Researcher: A tryptophan on one of the target's helices stands out at this site. What is the protein?

Modeller: It is a GIY-YIG domain-containing protein from Pyrococcus, possibly a single domain of it. Every structure and binding outcome here is computed, not measured.

Researcher: The target sequence is: MRGAYILLLYLPRNSIIKTKGKVFRLKKGYYAYVGSGMNSLEGRVLRHLRKDKKLHWHIDYLTLIATPLKAYLVPSPVRIEEELSKSLNMVGKVVKGFGSSDLSVPGNLFFFDKDPSEKIEEIVWAFLSRKPKSDDLRQDTS

The starting minibinder is: MPVKIDVKKGVSEKEKKKAEKLLREYYKKLIKKYGKDARPKHINFFDKEGFEEFVKKLEEDLKE

In silico complex, binder last:
């Protein structure tokens, strides 16, 4: 199944994540991550359940020190990760440079002081209530 | 370990409870193989198609 997911995590203490190319200084609190599974959305989410994994993505580093709370699976025949990230940025504070730097968004990880579950659900439901348009489908999704 | 599956529409409480049982078994398999987990306890779907594909993937992985 293709689509996007939102992974909600809780970081129990202020932390520093050192990836191969970037350093992120993260506050204690809630984090929502927008990811994609273009070949297997369900397999990608199940990968987050594992602790023994190679550190490929920035999110892999975060899942080692934060507690995953919820996963929201958003099936879509078209790429929606950028649009979901834009919507989350309206209600959460983006961690700049987290995730892909090739997108038209500043990052795929969003900080919240309080549990953002209701906000996330409202955003995803509102998004699913709209039909995708050709203008919403970006040709530069690679 | 307590787990929860929510589906916005198209899935009965009976189907959700069955899937939660499968997810608990999957977590037990992971714990046995990899040690203590820190995994999502709450998986949310917005339609039946996404739920069914996830359940199918769980069933496939549990057969191993």
């Amino acid at each position: 199944m293709r689509g996007a997911y939102i992974l909600l995590l809780y970081l129990p203490r202020n932390s520093i994540i050192k990836t191969k190319g970037k350093v992120f200084r993260l506050k204690k609190g809630y984090y929502a991550y927008v990811g994609s599974g273009m070949n297997s959305l369900e397999g990608r989410v199940l990968r987050h359940l594992r602790k023994d994994k190679k550190l490929h993505w920035h999110i892999d580093y975060l899942t080692l020190i934060a507690t995953p709370l919820k996963a929201y699976l958003v099936p879509s025949p078209v790429r929606i990760e950028e649009e979901l990230s834009k919507s989350l940025n309206m209600v959460g504070k983006v961690v700049k440079g987290f995730g892909s730097s090739d997108l038209s968004v500043p990052g795929n990880l969003f900080f919240f002081d309080k549990d953002p579950s209701e906000k996330i659900e409202e955003i995803v439901w509102a998004f699913l209530s709209r039909k995708p348009k050709s203008d919403d489908l970006r040709q530069d999704t690679s | 370990m307590p787990v929860k599956i929510d589906v916005k529409k198209g899935v009965s409480e009976k189907e959700k409870k069955k899937a939660e049982k499968l997810l608990r078994e999957y977590y037990k398999k992971l714990i046995k193989k990899y040690g203590k987990d820190a995994r999502p306890k709450h998986i949310n779907f917005f339609d039946k198609e996404g739920f069914e594909e996830f359940v199918k993937k769980l069933e496939e992985d549990l057969k191993e």

How do they meet?

Modeller: The binder's second strand pairs with the target strand running from L69 to L73. Its helices rest against target L46 and L49, and a loop reaches that tryptophan, W125. This design is the first baseline.

Researcher: The first trial combines K8R, in a binder loop, with F45H, in the pairing strand. What happens?

Modeller: The pair is predicted to be tolerated, with no real change. Arginine lies against target W125 as lysine does, and the histidine ring takes over phenylalanine's contact with target L73. The baseline stays.

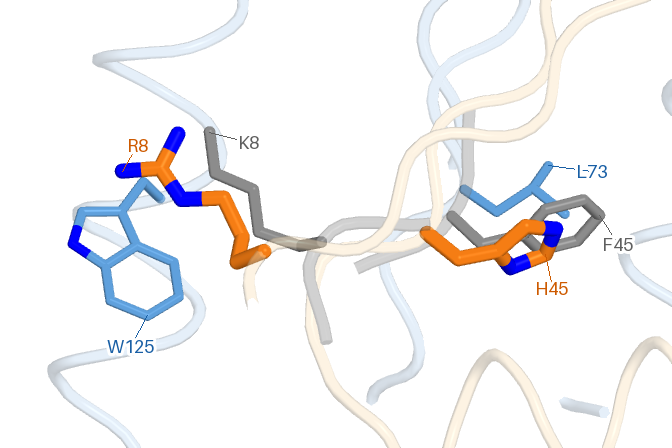
Binder K8R and F45H beside target W125 and L73, with old side chains gray, new ones orange and target residues blue. The close-ups each come from a single predicted structure, whose polar contacts are dashed; only those that persist from model to model count as bonds in the text.

Researcher: What about K57L, in the second helix?

Modeller: It is predicted to bind about as well, and is not kept. Leucine still touches target E42 but loses target L46. The lysine's charge seems dispensable here.

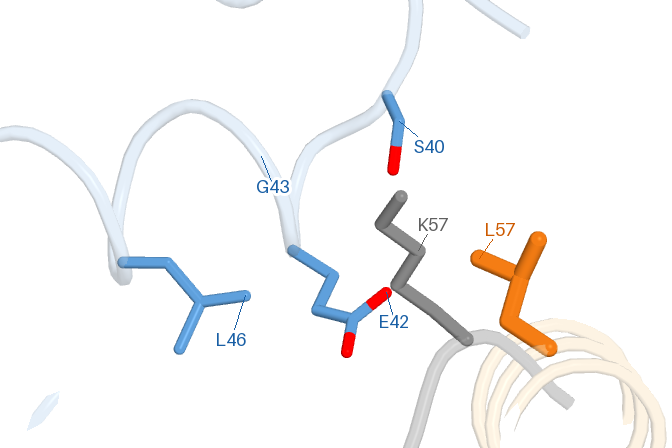
Binder K57L with target E42 and L46.

Researcher: And K36E with A38N, in the loop after the first helix?

Modeller: Together they are expected to enhance affinity, and both enter the baseline. Position 36 gives up a backbone hydrogen bond to target K51 and only grazes target R50. Where alanine merely brushes target P68, asparagine rests against P68 and K51 and hydrogen-bonds to the target backbone at T63. An acid may also suit this basic patch, but the trial cannot divide the credit.

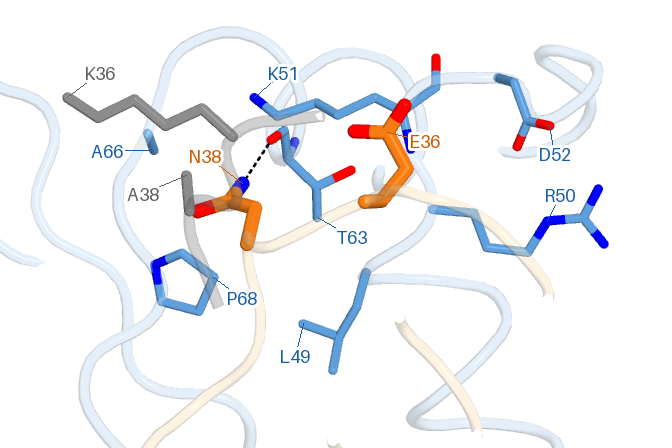
Binder K36E and A38N near target R50, K51, T63 and P68.

Researcher: How does H42K fare in the pairing strand?

Modeller: It is predicted to bind far worse. Histidine lies against target K70 and makes a backbone hydrogen bond with target A71, whereas the lysine variant has no reliable pose. A positive charge beside K70 may be repelled.

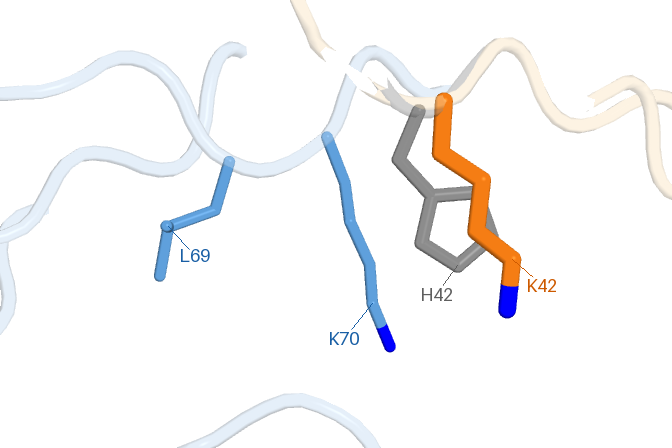
Binder H42K with target L69 and K70.

Researcher: What do F46L, just past that strand, and E53Q, in the second helix, do?

Modeller: They are predicted to be severely damaging. Binder F46 sits among target Y72, E121, V124, W125 and L128, and binder E53 touches target M1. With both replaced, the binder cannot be placed confidently, and this trial alone cannot say which matters.

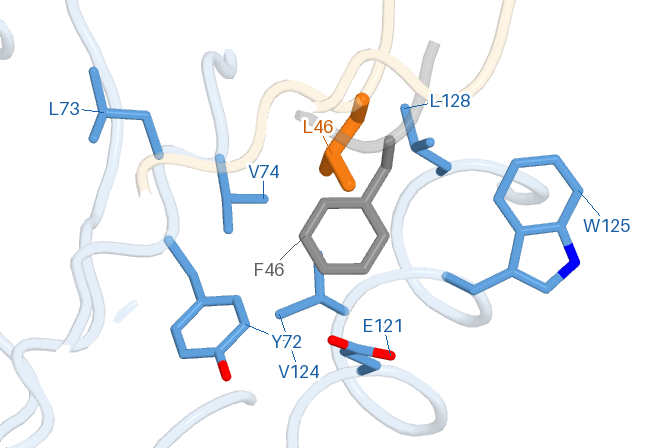
Binder F46L among target Y72, V124, W125 and L128.

Researcher: What about P40F, in the loop leading into the strand?

Modeller: That replacement is expected to reduce affinity. Proline fits against target V45, L49, K70 and A71. Phenylalanine reaches further, to target L7, L9 and H48, but binder I43 and F54 lose target L73. Its bulk may disturb the fit elsewhere.

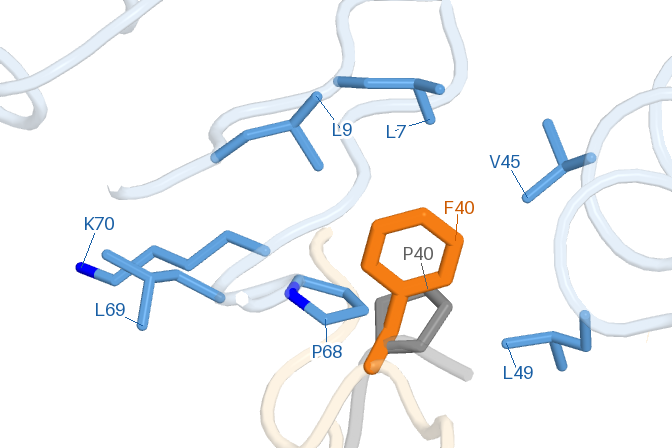
Binder P40F with target L7, L9, L49 and K70.

Researcher: And E36A, back in that loop?

Modeller: The prediction is much worse binding. Glutamate scarcely reaches target R50, yet with alanine no dependable pose emerges. Direct contacts do not explain this; longer-range attraction to target R50 and K51 might.

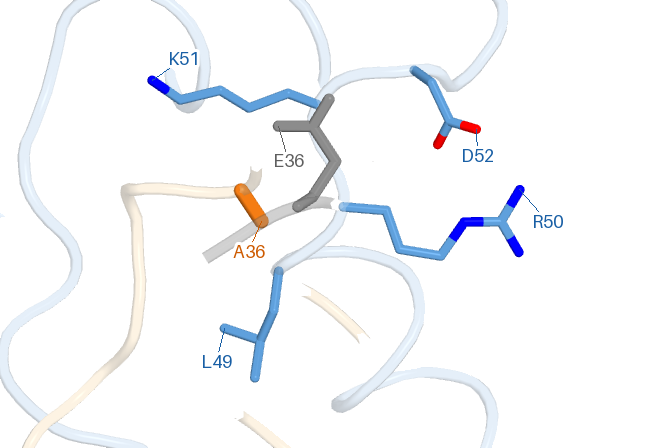
Binder E36A near target R50 and K51.

Researcher: What follows from L30V, in the first helix?

Modeller: It is predicted to bind worse. Leucine leans on target L46, while valine holds no consistent contact, probably because it is too short. Contacts with target M1 and L73 also disappear elsewhere.

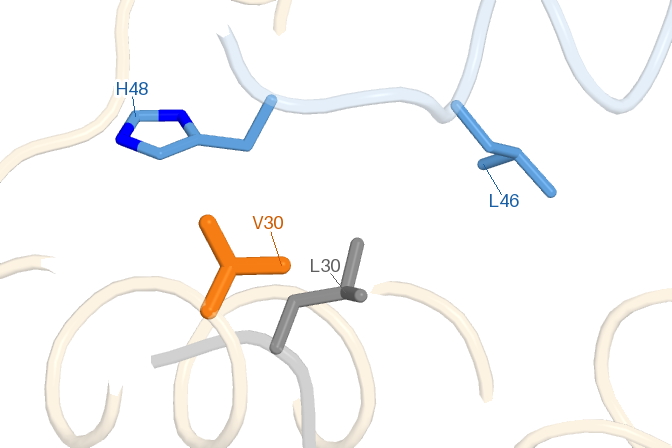
Binder L30V with target L46 and H48.

Researcher: And F54V, in the second helix?

Modeller: Affinity is expected to fall sharply. Phenylalanine spans target M1 and L73, and the valine variant finds no convincing pose. The small side chain presumably leaves a gap.

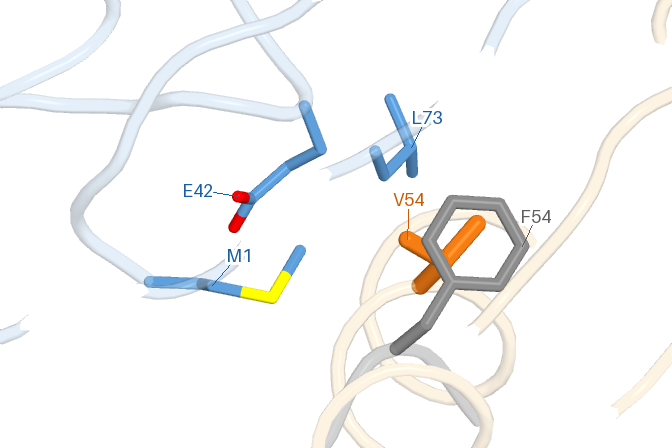
Binder F54V with target M1, E42 and L73.

Researcher: What does F46L do by itself?

Modeller: It too is predicted to be severely damaging, so the earlier loss does not require E53Q. Again there is no trustworthy pose. Leucine is hydrophobic, but the pocket between target Y72 and W125 appears to need a broad aromatic ring.

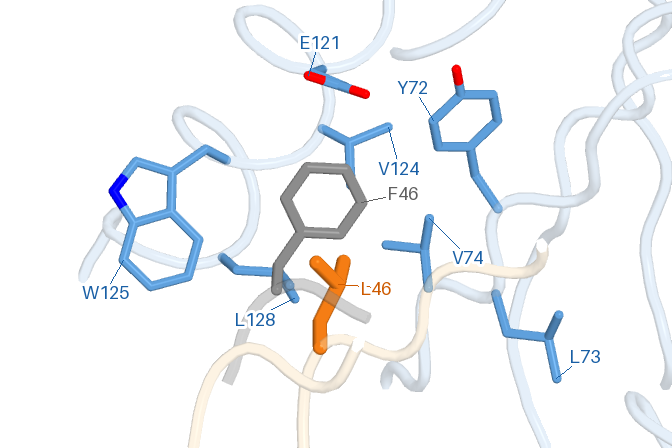
Binder F46L among target Y72, E121, V124 and W125.

Researcher: Suppose Y34H, in the first helix, accompanies P40F?

Modeller: That design is predicted to bind worse. Tyrosine rests on target R50, but the shorter histidine has no lasting partner. Phenylalanine again reaches target L7 and L9, and the pose shifts. Since P40F is unfavorable alone, histidine's share is unclear.

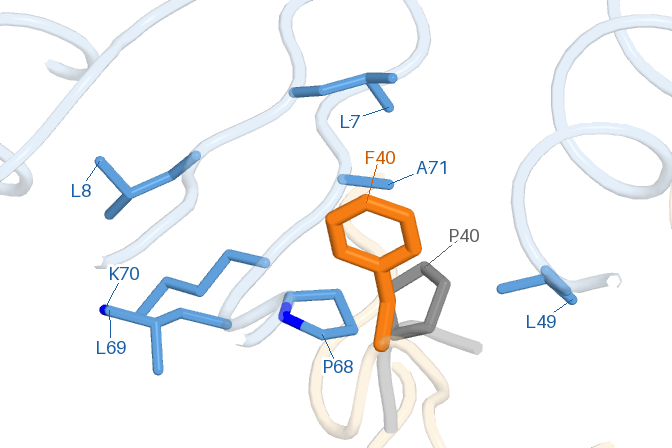
Binder P40F with target L7, L49, P68 and K70.

Researcher: How about I43V and N44I, both in the pairing strand?

Modeller: The combination is predicted to be advantageous, and both are carried forward. Valine preserves the contact with target L73. Isoleucine keeps asparagine's backbone hydrogen bonds to target A71 and L73 and its contact with Y72, and adds target K70. Binder K8 also gains a salt bridge to target E121. Branched side chains like these favor strands and may steady the pairing, though neither replacement is isolated.

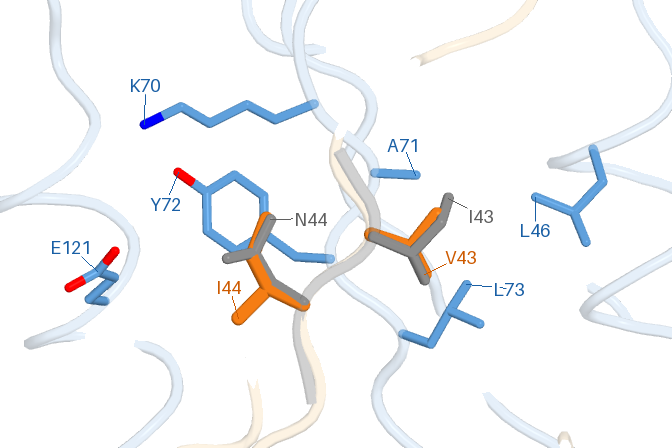
Binder I43V and N44I along target K70, A71, Y72 and L73.

Researcher: What happens with N38S, in the loop before the strand?

Modeller: It is expected to reduce affinity greatly. Asparagine hydrogen-bonds to the backbone of target T63 and touches target P68, while serine maintains neither contact. Being polar is apparently not enough without the reach.

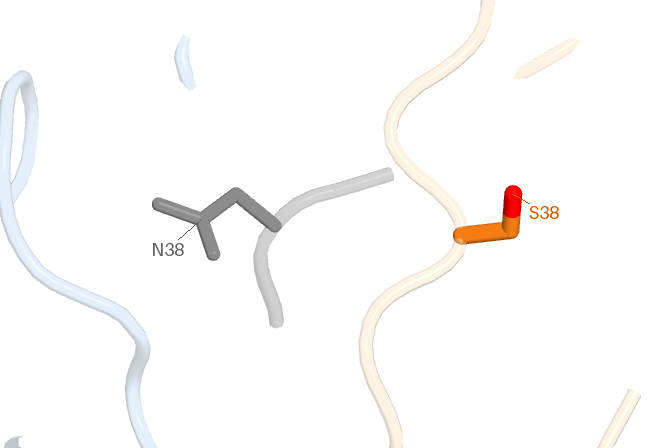
Binder N38S, with the old binder overlaid on the new pose and no target residue near enough to draw.

Researcher: And P40A together with K57E?

Modeller: They are predicted to bind far worse. Alanine retains target P68 and K70 but loses A71, and the new glutamate brings a negative charge close to target E42. A looser loop, repulsion or both could be responsible.

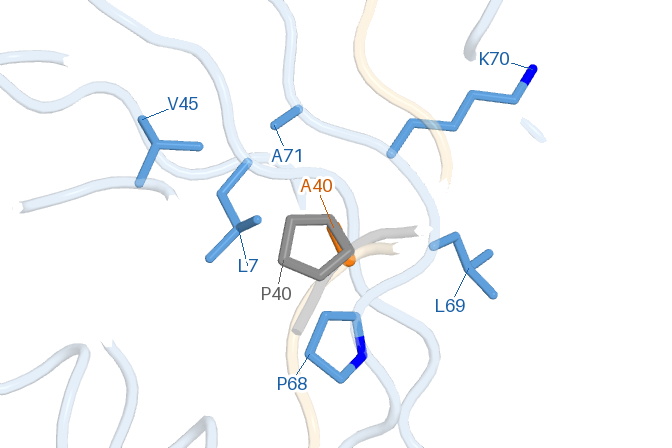
Binder P40A with target P68, K70 and A71.

Researcher: What of F54Y and K57R, both in the second helix?

Modeller: This pair is predicted to be very damaging. Tyrosine keeps phenylalanine's contacts with target E42 and L73 but loses L46. Arginine abandons lysine's contact with target E42 and just skims target M1. Both replacements look conservative, and their effects cannot be separated.

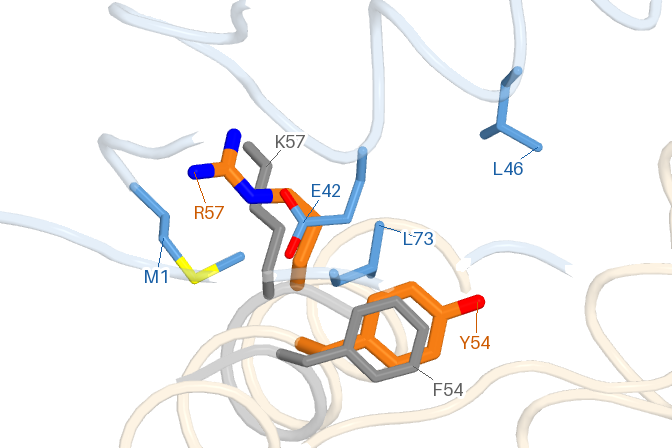
Binder F54Y and K57R with target M1, E42, L46 and L73.

Researcher: What does F46Y do in the loop past the strand?

Modeller: It is predicted to bind better and joins the baseline. Tyrosine keeps all of phenylalanine's pocket contacts, adds target P75 and hydrogen-bonds to target E121. The ring probably fills the space that leucine cannot, while the hydroxyl suits the acid at the rim.

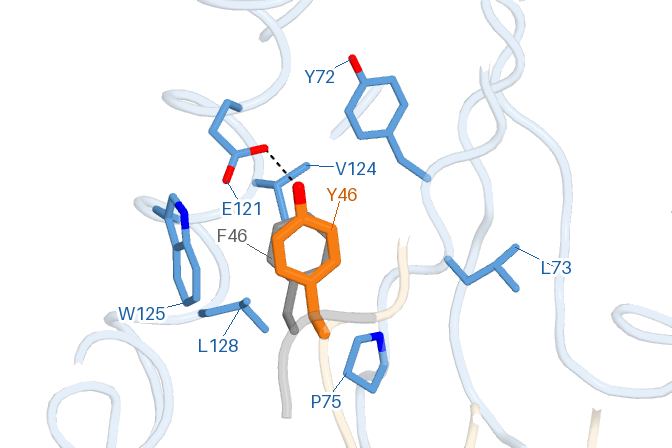
Binder F46Y among target Y72, P75, E121 and W125.

Researcher: How does P40F fare on this baseline?

Modeller: It is again expected to reduce affinity. Phenylalanine adds target L49 to proline's contacts, but binder Y46 loses target P75. Extra local contact may come at the expense of the overall fit.

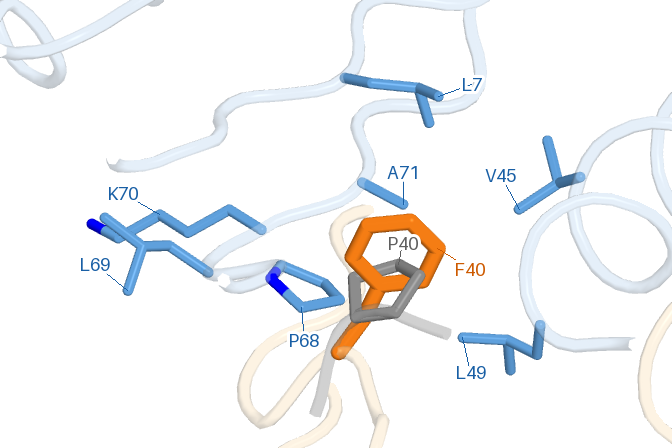
Binder P40F with target L7, L49, P68 and A71.

Researcher: And H42K on this baseline?

Modeller: Much worse binding is predicted. Lysine preserves histidine's backbone hydrogen bonds to target L69 and A71 and still touches target K70. The contacts therefore do not explain the loss, though charge repulsion would fit both trials.

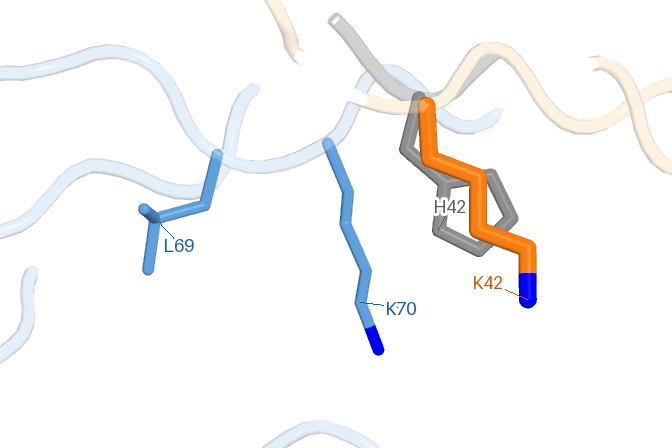
Binder H42K beside target L69 and K70.

Researcher: What about P40F with D61L, near the end of the second helix?

Modeller: They are predicted to be severely damaging. Phenylalanine adds target L49 and L69, while position 61 only grazes target L46 as either aspartate or leucine. The loss exceeds that of P40F alone, suggesting a cost from D61L that its contacts leave unexplained.

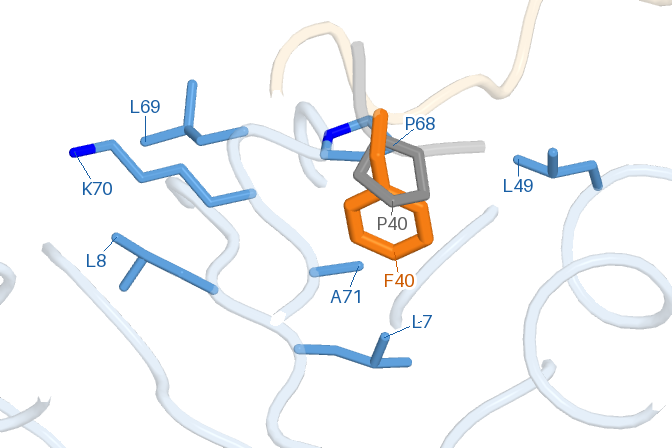
Binder P40F with target L49, P68, L69 and K70.

Researcher: Which design comes out best overall?

Modeller: The one carrying K36E, A38N, I43V, N44I and F46Y. It has a confidently modelled interface and is predicted to bind far better than the start.

Its sequence is: MPVKIDVKKGVSEKEKKKAEKLLREYYKKLIKKYGEDNRPKHVIFYDKEGFEEFVKKLEEDLKE

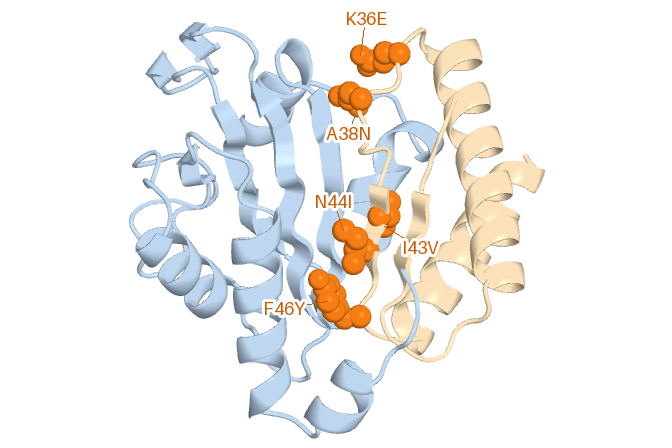
The final complex, with the target pale blue, the binder pale orange and side chains that differ from the start as orange spheres.

Researcher: So what does this target want from a binder?

Modeller: The predictions favor a strand whose positions 42 and 44 pair with target L69, A71 and L73, with histidine at 42 and, as a pair, valine and isoleucine at 43 and 44. Position 46 needs an aromatic ring beside target W125, preferably tyrosine for its bond to E121. L30 and F54 supply hydrophobic bulk against the target helix bearing L46 and L49. In the loop, the predictions favor proline at 40, asparagine at 38 and glutamate over alanine at 36, although the last two are not among the final model's main contacts.

They argue against smaller side chains at binder positions 30, 38, 46 and 54, lysine at 42 and phenylalanine at 40, however many contacts it adds. An acid at 57, beside target E42, is also suspect, though it appears only in combination.